Client: The target is a UspA domain-containing protein from Methanosarcinaceae, or possibly just one domain of it. The site is an exposed β-strand edge near its C-terminus, together with the helix alongside.

The target sequence is MTLNNTFQKILIATDGSKYSQNAVLQGMELAKLIGAKVYALYVFNKNAYVPPVLETPIHLGSNWNVMEEMLRKEGDNAIQYAEKVAKDKKIDYEGVVVEGDPASAILEFAEQNKVDIIIMGTLGKGGLERFLLGSVTDKVVRHSKVPVLVVKKQKQN

My starting design, a 63-residue minibinder, is MEEKAISIFSELIAAILKAKDEKEKEEYKEKVKKFAEKFDEDFEIEFFDSDGKLLFRVRMKKN

In silico complex, binder last:
Amino acid sequence: MTLNNTFQKILIATDGSKYSQNAVLQGMELAKLIGAKVYALYVFNKNAYVPPVLETPIHLGSNWNVMEEMLRKEGDNAIQYAEKVAKDKKIDYEGVVVEGDPASAILEFAEQNKVDIIIMGTLGKGGLERFLLGSVTDKVVRHSKVPVLVVKKQKQN
Amino acid sequence: MEEKAISIFSELIAAILKAKDEKEKEEYKEKVKKFAEKFDEDFEIEFFDSDGKLLFRVRMKKN
């Protein structure tokens, strides 16, 4: 082991997709090896879910509460996979869902919680997986004060 | 990615994080690259240091 505890907290940024699950697996195995706590972070951005060309002449009244609940539930589901893996490996784990711009939220969370390494998957298929697009990853890598591990594109099963 | 591959990459990444100097870090980076050449899976791993410098990029793809 090292002479000091330099790497005690790992942040895994996940969008809950199959494609981000390999980043979760990689991060959890690393956490097990170095004895680190894991944060799994899902960021939702209400603005990113409003189609720019969609005409919305009818406001759904108080349906903002319903939409927010759906987005938060989607976030809760996204971090459940990480929670299951952490339990199986007996890793100290906290799942977190926040609202905001993905790159900013990841960087701010890492700084506020003194995260030592950030782990991300970068490419999703089959939906609006904008959270882990290359532009988000590039911003995080460019501005991170800690090492960043990016797990990209895997062979489909 | 197979569980065995995940475990081996994690060990090498942990070693790079704990490396005392650039020489030791470079030795482990070379081991990552050599191990990746033996893997028959289609994925890519990039590892950046705290200054945004790319430490290594390995692509494991069937030819």
């Amino acid at each position: 082991m090292t002479l000091n505890n330099t790497f005690q907290k790992i942040l895994i940024a996940t969008d809950g997709s199959k494609y981000s699950q390999n980043a979760v697996l990689q991060g959890m195995e690393l956490a097990k090896l170095i004895g680190a706590k894991v944060y799994a972070l899902y960021v939702f951005n209400k603005n990113a879910y409003v189609p720019p060309v969609l005409e919305t002449p009818i406001h759904l009244g108080s349906n903002w509460n319903v939409m927010e609940e759906m987005l938060r539930k989607e976030g809760d589901n996204a971090i459940q996979y990480a929670e299951k893996v952490a339990k199986d490996k007996k890793i100290d784990y906290e799942g977190v869902v926040v609202e905001g711009d993905p790159a900013s939220a990841i960087l701010e969370f890492a700084e506020q919680n003194k995260v030592d390494i950030i782990i991300m998957g970068t490419l999703g298929k089959g939906g609006l997986e904008r959270f882990l697009l290359g532009s988000v990853t590039d911003k995080v890598v460019r501005h991170s004060k800690v090492p960043v591990l990016v797990v990209k594109k895997q062979k489909q099963n | 990615m197979e569980e065995k591959a995940i475990s081996i990459f994690s060990e090498l990444i942990a070693a790079i994080l704990k490396a005392k100097d650039e020489k030791e870090k470079e030795e482990y980076k070379e081991k990552v690259k050599k191990f990746a050449e033996k893997f028959d899976e289609d994925f890519e791993i990039e590892f950046f240091d705290s200054d945004g410098k790319l430490l290594f990029r390995v692509r494991m793809k069937k030819n």

How do they fit together?

Consultant: Every structure and outcome here is computed, so all binding is predicted rather than measured. The binder's first strand pairs with the target's edge strand, residues 44, 46 and 48 forming backbone hydrogen bonds with target K152, V150 and V148. Its first helix lies against target L25, Q26, E29, L30 and L33. Each mutant is compared with the template, meaning the best design so far.

Client: Take E46Y with S50M. In the binder's strand, E46 pairs with target V150 and forms a salt bridge with K152, while S50, in a loop, rests on target V146.

Consultant: The mutant is predicted to bind worse. It has no reliably modelled position on the target, so there are no new contacts to read. Removing the charge opposite K152 may matter, but either change could be responsible.

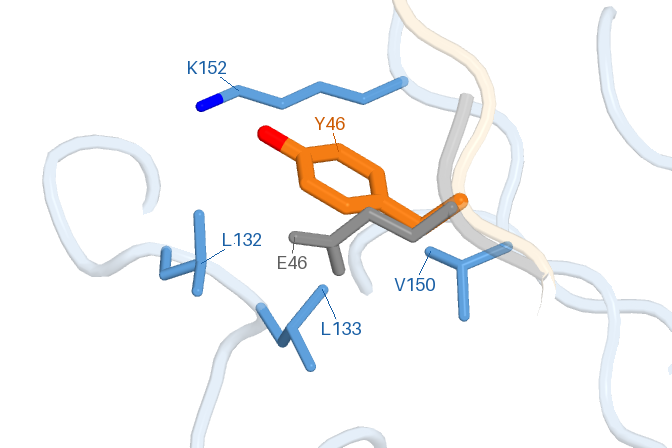
E46Y near target L133, V150 and K152, with the old side chain gray, the new one orange and target residues blue. Only one of the repeated predictions is pictured each time, with dashes for its possible hydrogen bonds; a bond that most other predictions lack is treated as absent in the text.

Client: What about F43Y? This strand residue only grazes target K152, K153 and Q154.

Consultant: Predicted binding is about the same, so the template stays. The tyrosine packs against target N22 and V151 and hydrogen-bonds to Q26. A new hydrogen bond need not pay, perhaps because both partners must give up water to form it.

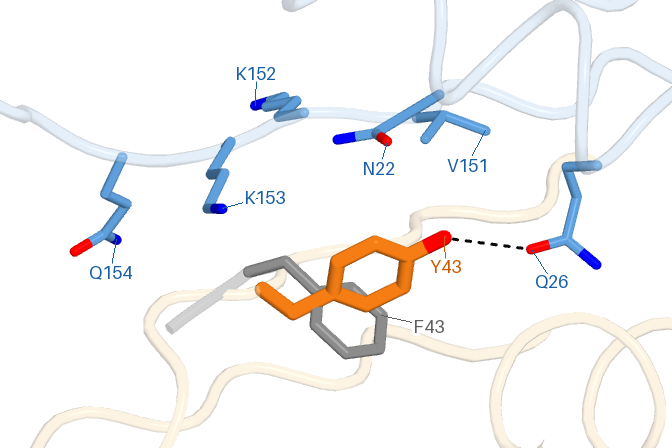
F43Y with target N22, Q26, V151 and K153.

Client: And L17W with E46I? Binder L17, in the first helix, touches target F7, I117 and P147, and E46 has its salt bridge to K152.

Consultant: Together they give a predicted loss. The tryptophan keeps target F7 and P147 but trades I117 for T6. The isoleucine preserves the backbone pairing with V150 and loses touch with K152. Extra bulk at 17 and a missing charge at 46 are both plausible causes.

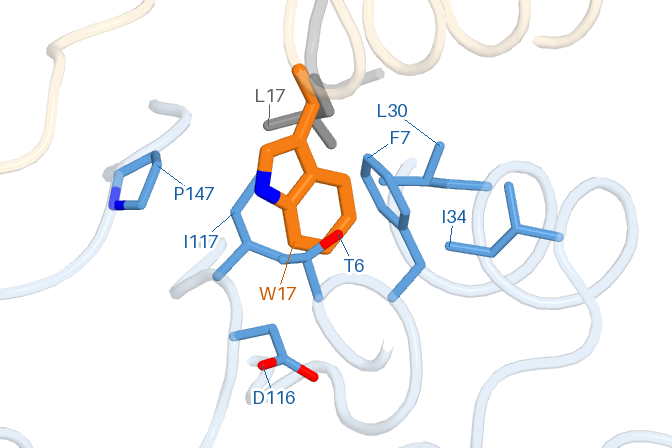
L17W with target T6, F7, I117 and P147.

Client: How does A14L fare? That alanine, in the first helix, hardly reaches target L30 and I34.

Consultant: It is predicted to bind more tightly, and becomes the template. Leucine now packs against target I34. The longer side chain probably buries hydrophobic surface that alanine's methyl group is too short to cover.

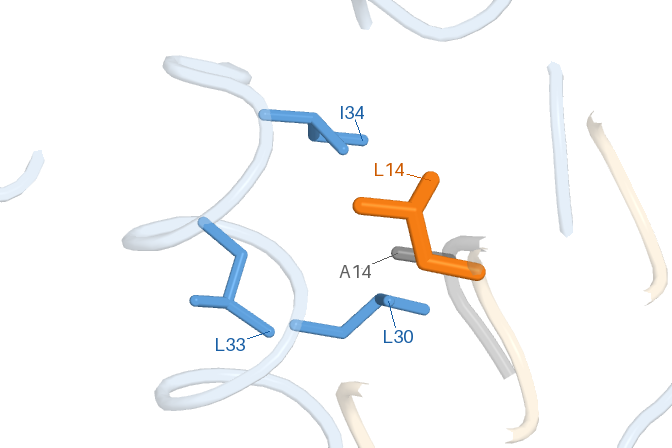
A14L with target L30, L33 and I34.

Client: Suppose F43Y goes onto this template, where F43 lies against target N22 and K153.

Consultant: Here it is computed to be favorable, and it is carried forward with A14L. Tyrosine keeps both contacts and adds a hydrogen bond to target N22. The ring may already sit where a hydroxyl can be useful, which would explain why the effect depends on the background.

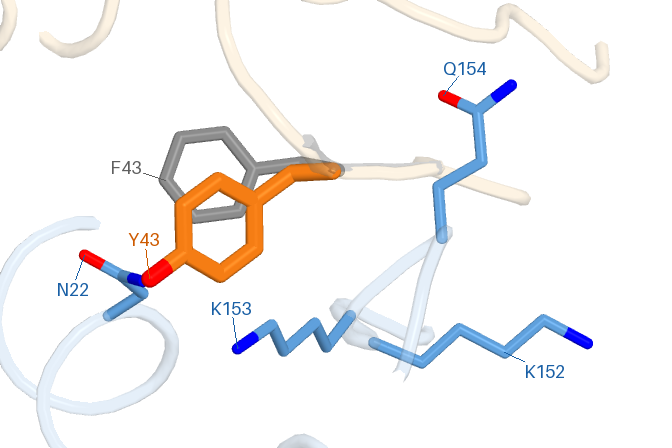
F43Y with target N22, K152, K153 and Q154.

Client: What does E46L do alone? The glutamate still pairs with target V150 and bridges to K152.

Consultant: It brings a large predicted loss. Leucine keeps the backbone bond and packs on target L133 and V150, but leaves K152. Binder E44 picks up a salt bridge to that lysine, while binder Y43 loses its bond to target N22. Neither the substitute bridge nor the hydrophobic packing seems to replace a glutamate at 46.

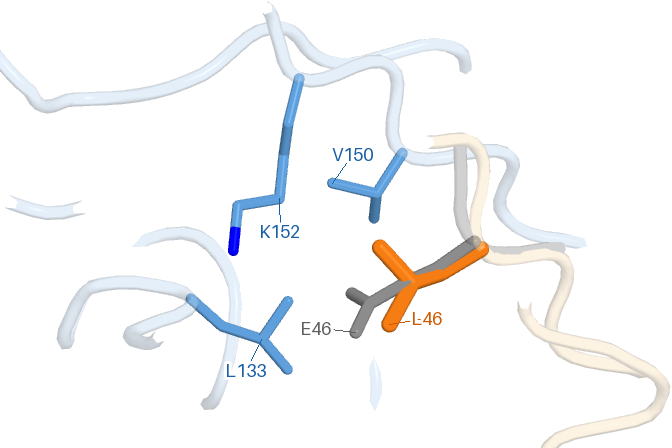
E46L with target L133, V150 and K152.

Client: Consider E11R, in the first helix, where the glutamate leans on target L33.

Consultant: That mutant is predicted to bind more weakly. Arginine leans on the same leucine, so the contacts don't explain it. The charge reversal may be unwelcome on a target with several lysines around the site.

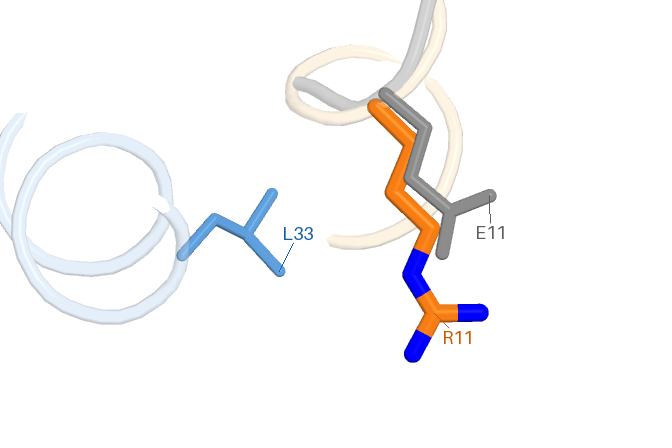
E11R with target L33.

Client: And I6R? This helix residue packs against target L25, Q26 and E29, with a backbone hydrogen bond to Q26.

Consultant: The prediction is essentially unchanged, and the template stands. Arginine keeps all those contacts, probably using its long aliphatic stem. Elsewhere, binder E3 gains a salt bridge to target K89 but sits near the like-charged E29, and binder Y43 parts from target N22. These shifts may cancel.

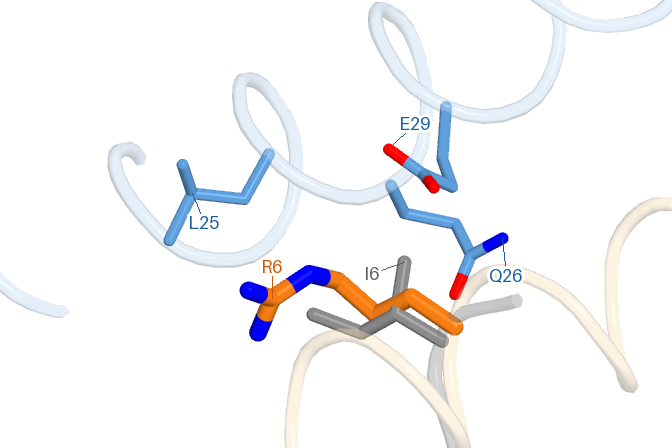
I6R with target L25, Q26 and E29.

Client: What happens with I45V? The isoleucine, in the binder's strand, rests on target L149.

Consultant: It is predicted to destabilize the complex. Valine still reaches L149, but binder Y43 loses target N22, and binder E3 again lies near target K89 and E29. With a carbon less, valine probably fills the space against the target less snugly.

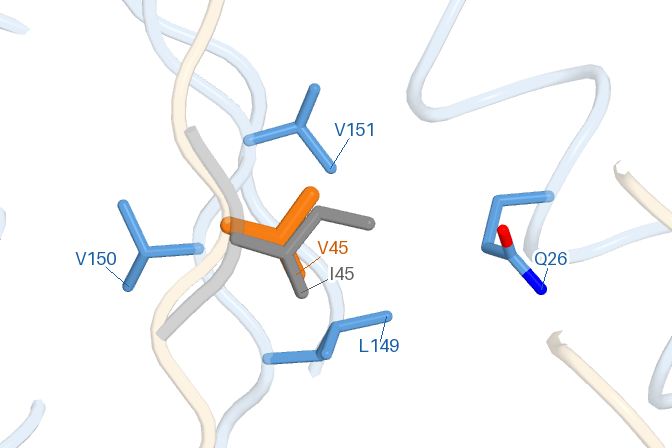
I45V with target Q26, L149, V150 and V151.

Client: Further along that strand, how about F47I? The ring covers target P147, V148 and L149.

Consultant: This is computed to be unfavorable. Isoleucine touches only L149. Hydrogen bonds from binder I6 to target Q26 and binder Y43 to target N22 also go, although binder E3 bridges to target K89. The smaller side chain likely leaves part of this hydrophobic patch uncovered.

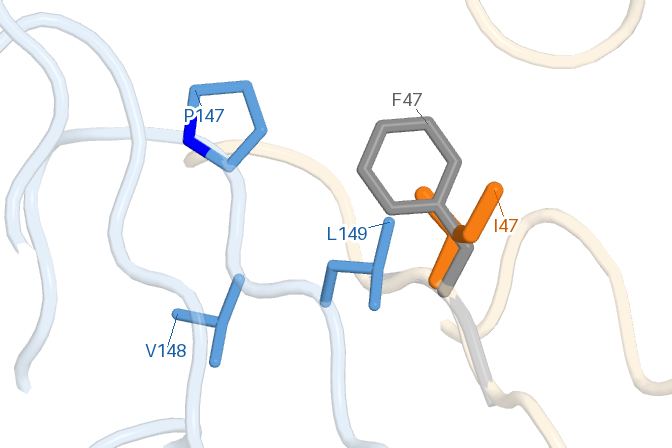
F47I with target P147, V148 and L149.

Client: What of Y43P? The tyrosine hydrogen-bonds to target N22 and packs on it and K153.

Consultant: The result is a predicted loss. Proline scarcely meets the target, and neighboring binder D42 loses its backbone pairing with target Q154. Proline lacks the ring's reach, and its constrained backbone probably distorts the start of the strand.

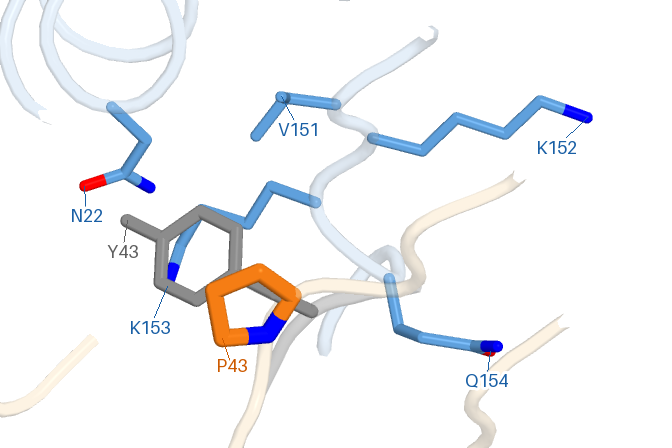
Y43P with target N22, V151, K153 and Q154.

Client: Now combine E46L and F47I, replacing the partner of target K152 and the ring over target P147, V148 and L149.

Consultant: The pair is predicted to bind worse, though by less than E46L alone. Leucine holds target V150 without the salt bridge, isoleucine touches just L149, and binder L17 loses target P147. The familiar losses probably recur, but their computed costs do not simply add.

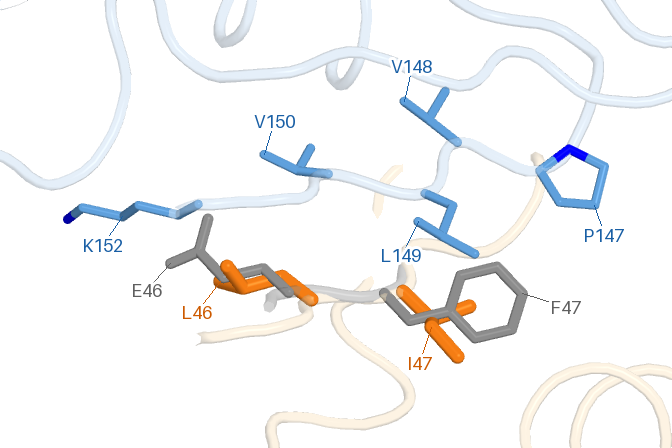
E46L and F47I with target P147, L149, V150 and K152.

Client: And F47I with M60F? F47 covers that same patch, while M60, in a loop near the binder's C-terminus, just brushes target Q154.

Consultant: This pair is predicted to stabilize the complex, and both changes enter the template. Isoleucine again touches only target L149, while F60 makes a backbone hydrogen bond to Q154. Binder E3 bridges to target K32 and K89, though the bonds from binder I6 to target Q26 and binder Y43 to target N22 are lost. Since F47I alone is unfavorable in the same prediction setting, M60F appears to make the difference in this pairing. Its bond uses the backbone, so the ring may act indirectly by positioning the loop.

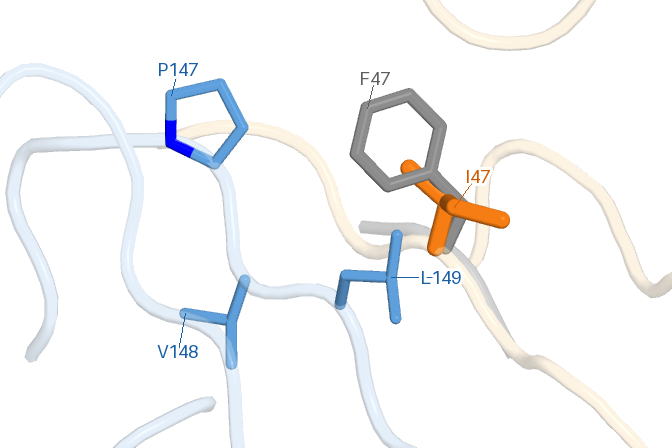
F47I with target P147, V148 and L149.

Client: Try E11M with Y43N. Binder E11 touches target L33, and Y43 now packs on target Y19, N22 and V151, with a backbone bond to Q154.

Consultant: The mutant is predicted to bind far more weakly. Methionine still touches L33, and asparagine keeps everything except N22. That seems little to account for so large a drop. Losing the aromatic ring at 43 or the negative charge at 11 could each contribute.

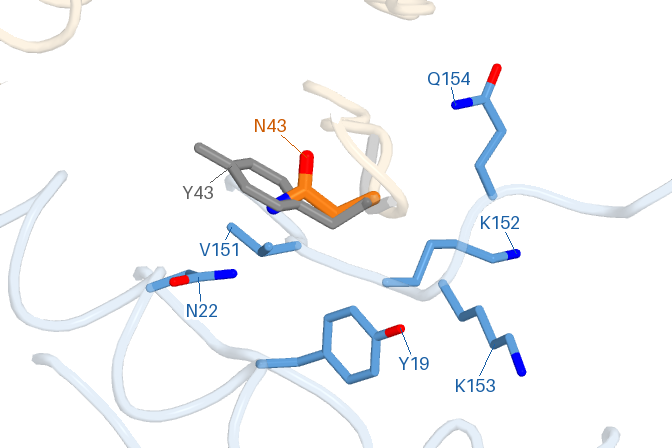
Y43N with target Y19, N22, V151 and Q154.

Client: What does I6R do on the current template? I6 packs on target L25, Q26 and E29, now without the hydrogen bond.

Consultant: It gives a predicted gain and is kept. Arginine retains the packing and restores the backbone bond to target Q26. The earlier template already had that bond, which may be why the same change made no difference there. A positive charge near target E29 could help too, although no salt bridge appears.

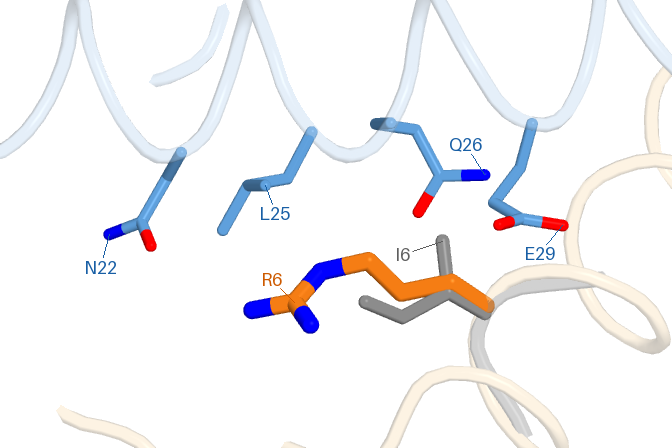
I6R with target L25, Q26 and E29.

Client: How about G52E? This glycine, in the loop after the binder's first strand, is in faint contact with target V141.

Consultant: It is computed to be unfavorable, even though glutamate packs against target V141 and R142. No salt bridge forms with the arginine. Glycine can adopt backbone angles that strain other residues, and the loop may need that freedom.

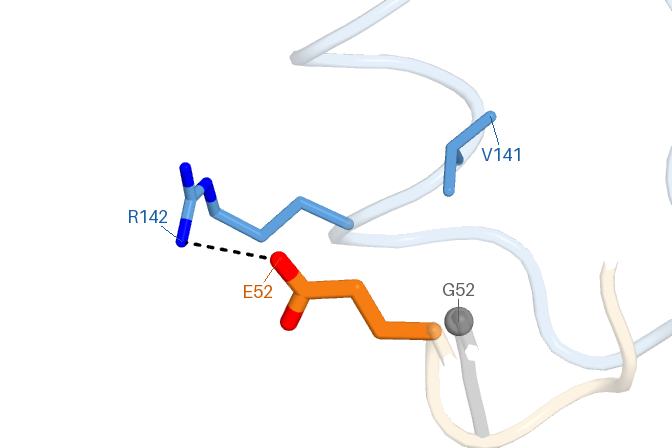
G52E with target V141 and R142.

Client: And K18L, in the binder's first helix? The lysine makes no lasting contact with the target.

Consultant: Predicted binding holds level, so the change is not adopted. Leucine does reach target T6 and F7. That contact is at the rim of the site and may be too exposed to add much.

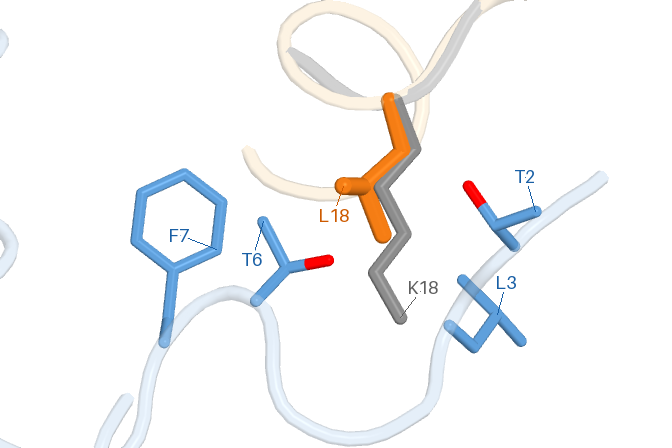
K18L with target T6 and F7.

Client: What about S7Q, in the same helix? The serine only skims target E29.

Consultant: It is computed to be neutral, and serine stays. Glutamine skims E29 just as lightly, which suggests that neither side chain does much at the interface.

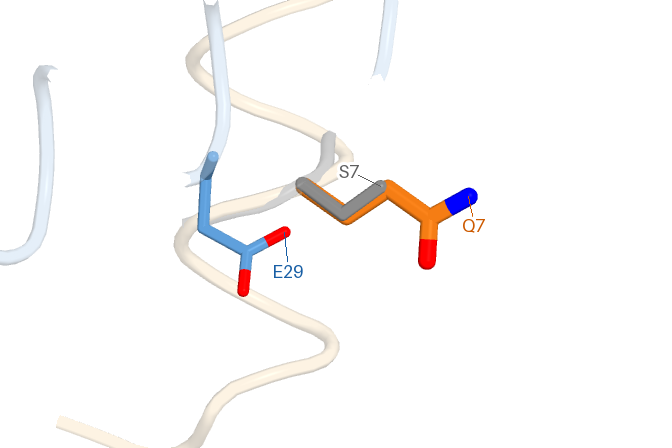
S7Q with target E29.

Client: Take F48Y with F60I. Binder F48 packs on target V141 and V150 and pairs with the backbone of V148, while F60 now barely meets target Q154.

Consultant: That is a large predicted loss. Tyrosine keeps the contacts at 48, and I60 has no persistent contact. Before the strand, binder E41 loses its bond to target Q154, binder D42 its salt bridge to target K18, and binder Y43 its packing on target Y19. A hydroxyl may sit poorly among the valines, or F60 may support that end of the interface, but the two changes cannot be separated.

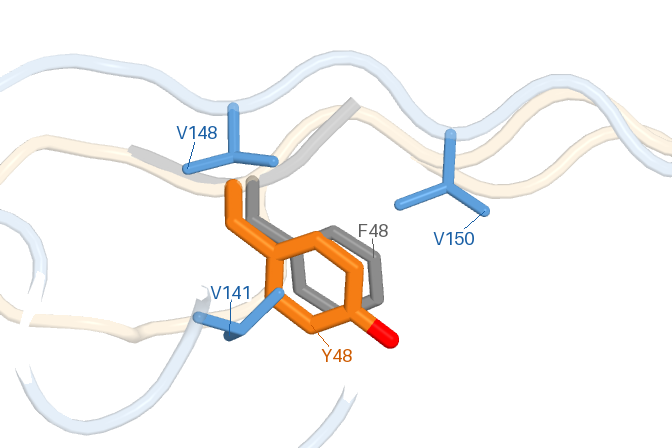
F48Y with target V141, V148 and V150.

Client: Which design comes out best overall?

Consultant: The one carrying I6R, A14L, F43Y, F47I and M60F. It is predicted to bind far better than the starting design, with a confidently modelled interface.

Its sequence is MEEKARSIFSELILAILKAKDEKEKEEYKEKVKKFAEKFDEDYEIEIFDSDGKLLFRVRFKKN

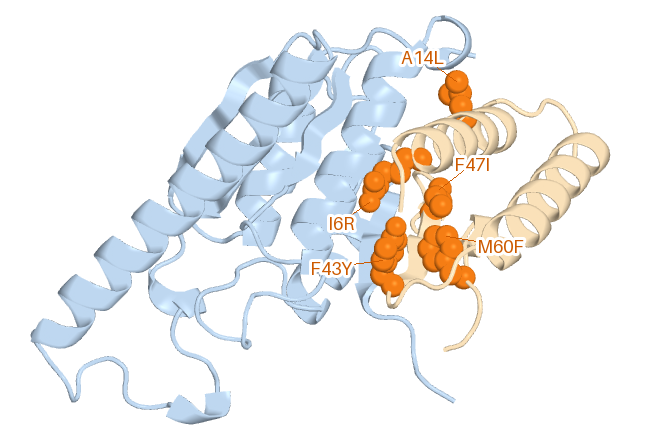
The whole final complex, with the target pale blue, the binder pale orange and side chains that differ from the start as orange spheres.

Client: So what does this target want from a binder?

Consultant: The predictions favor a strand that pairs with the target's edge through binder positions 44, 46 and 48, with glutamate at 46 facing target K152. They favor tyrosine at 43 against target Y19, N22 and V151, and isoleucine over valine at 45 against target L149. Phenylalanine at 48 covers target V141 and V150. Position 47 carries a hydrophobic residue, with isoleucine coming out ahead only alongside phenylalanine at 60.

On the binder's helix, they favor leucine at 14, which reaches target I34 at first and F7 in the final model. Glutamate stays at 11, and arginine suits 6 in the final background, lying along target L25, Q26 and E29. Binder positions 7 and 18 tolerate the changes tried.

The predictions argue against a hydrophobic residue at 46, proline at 43, arginine at 11 and glutamate in place of the loop glycine at 52. They also suggest that added contacts alone are a poor guide, and that a neutral change can become useful once the template has changed.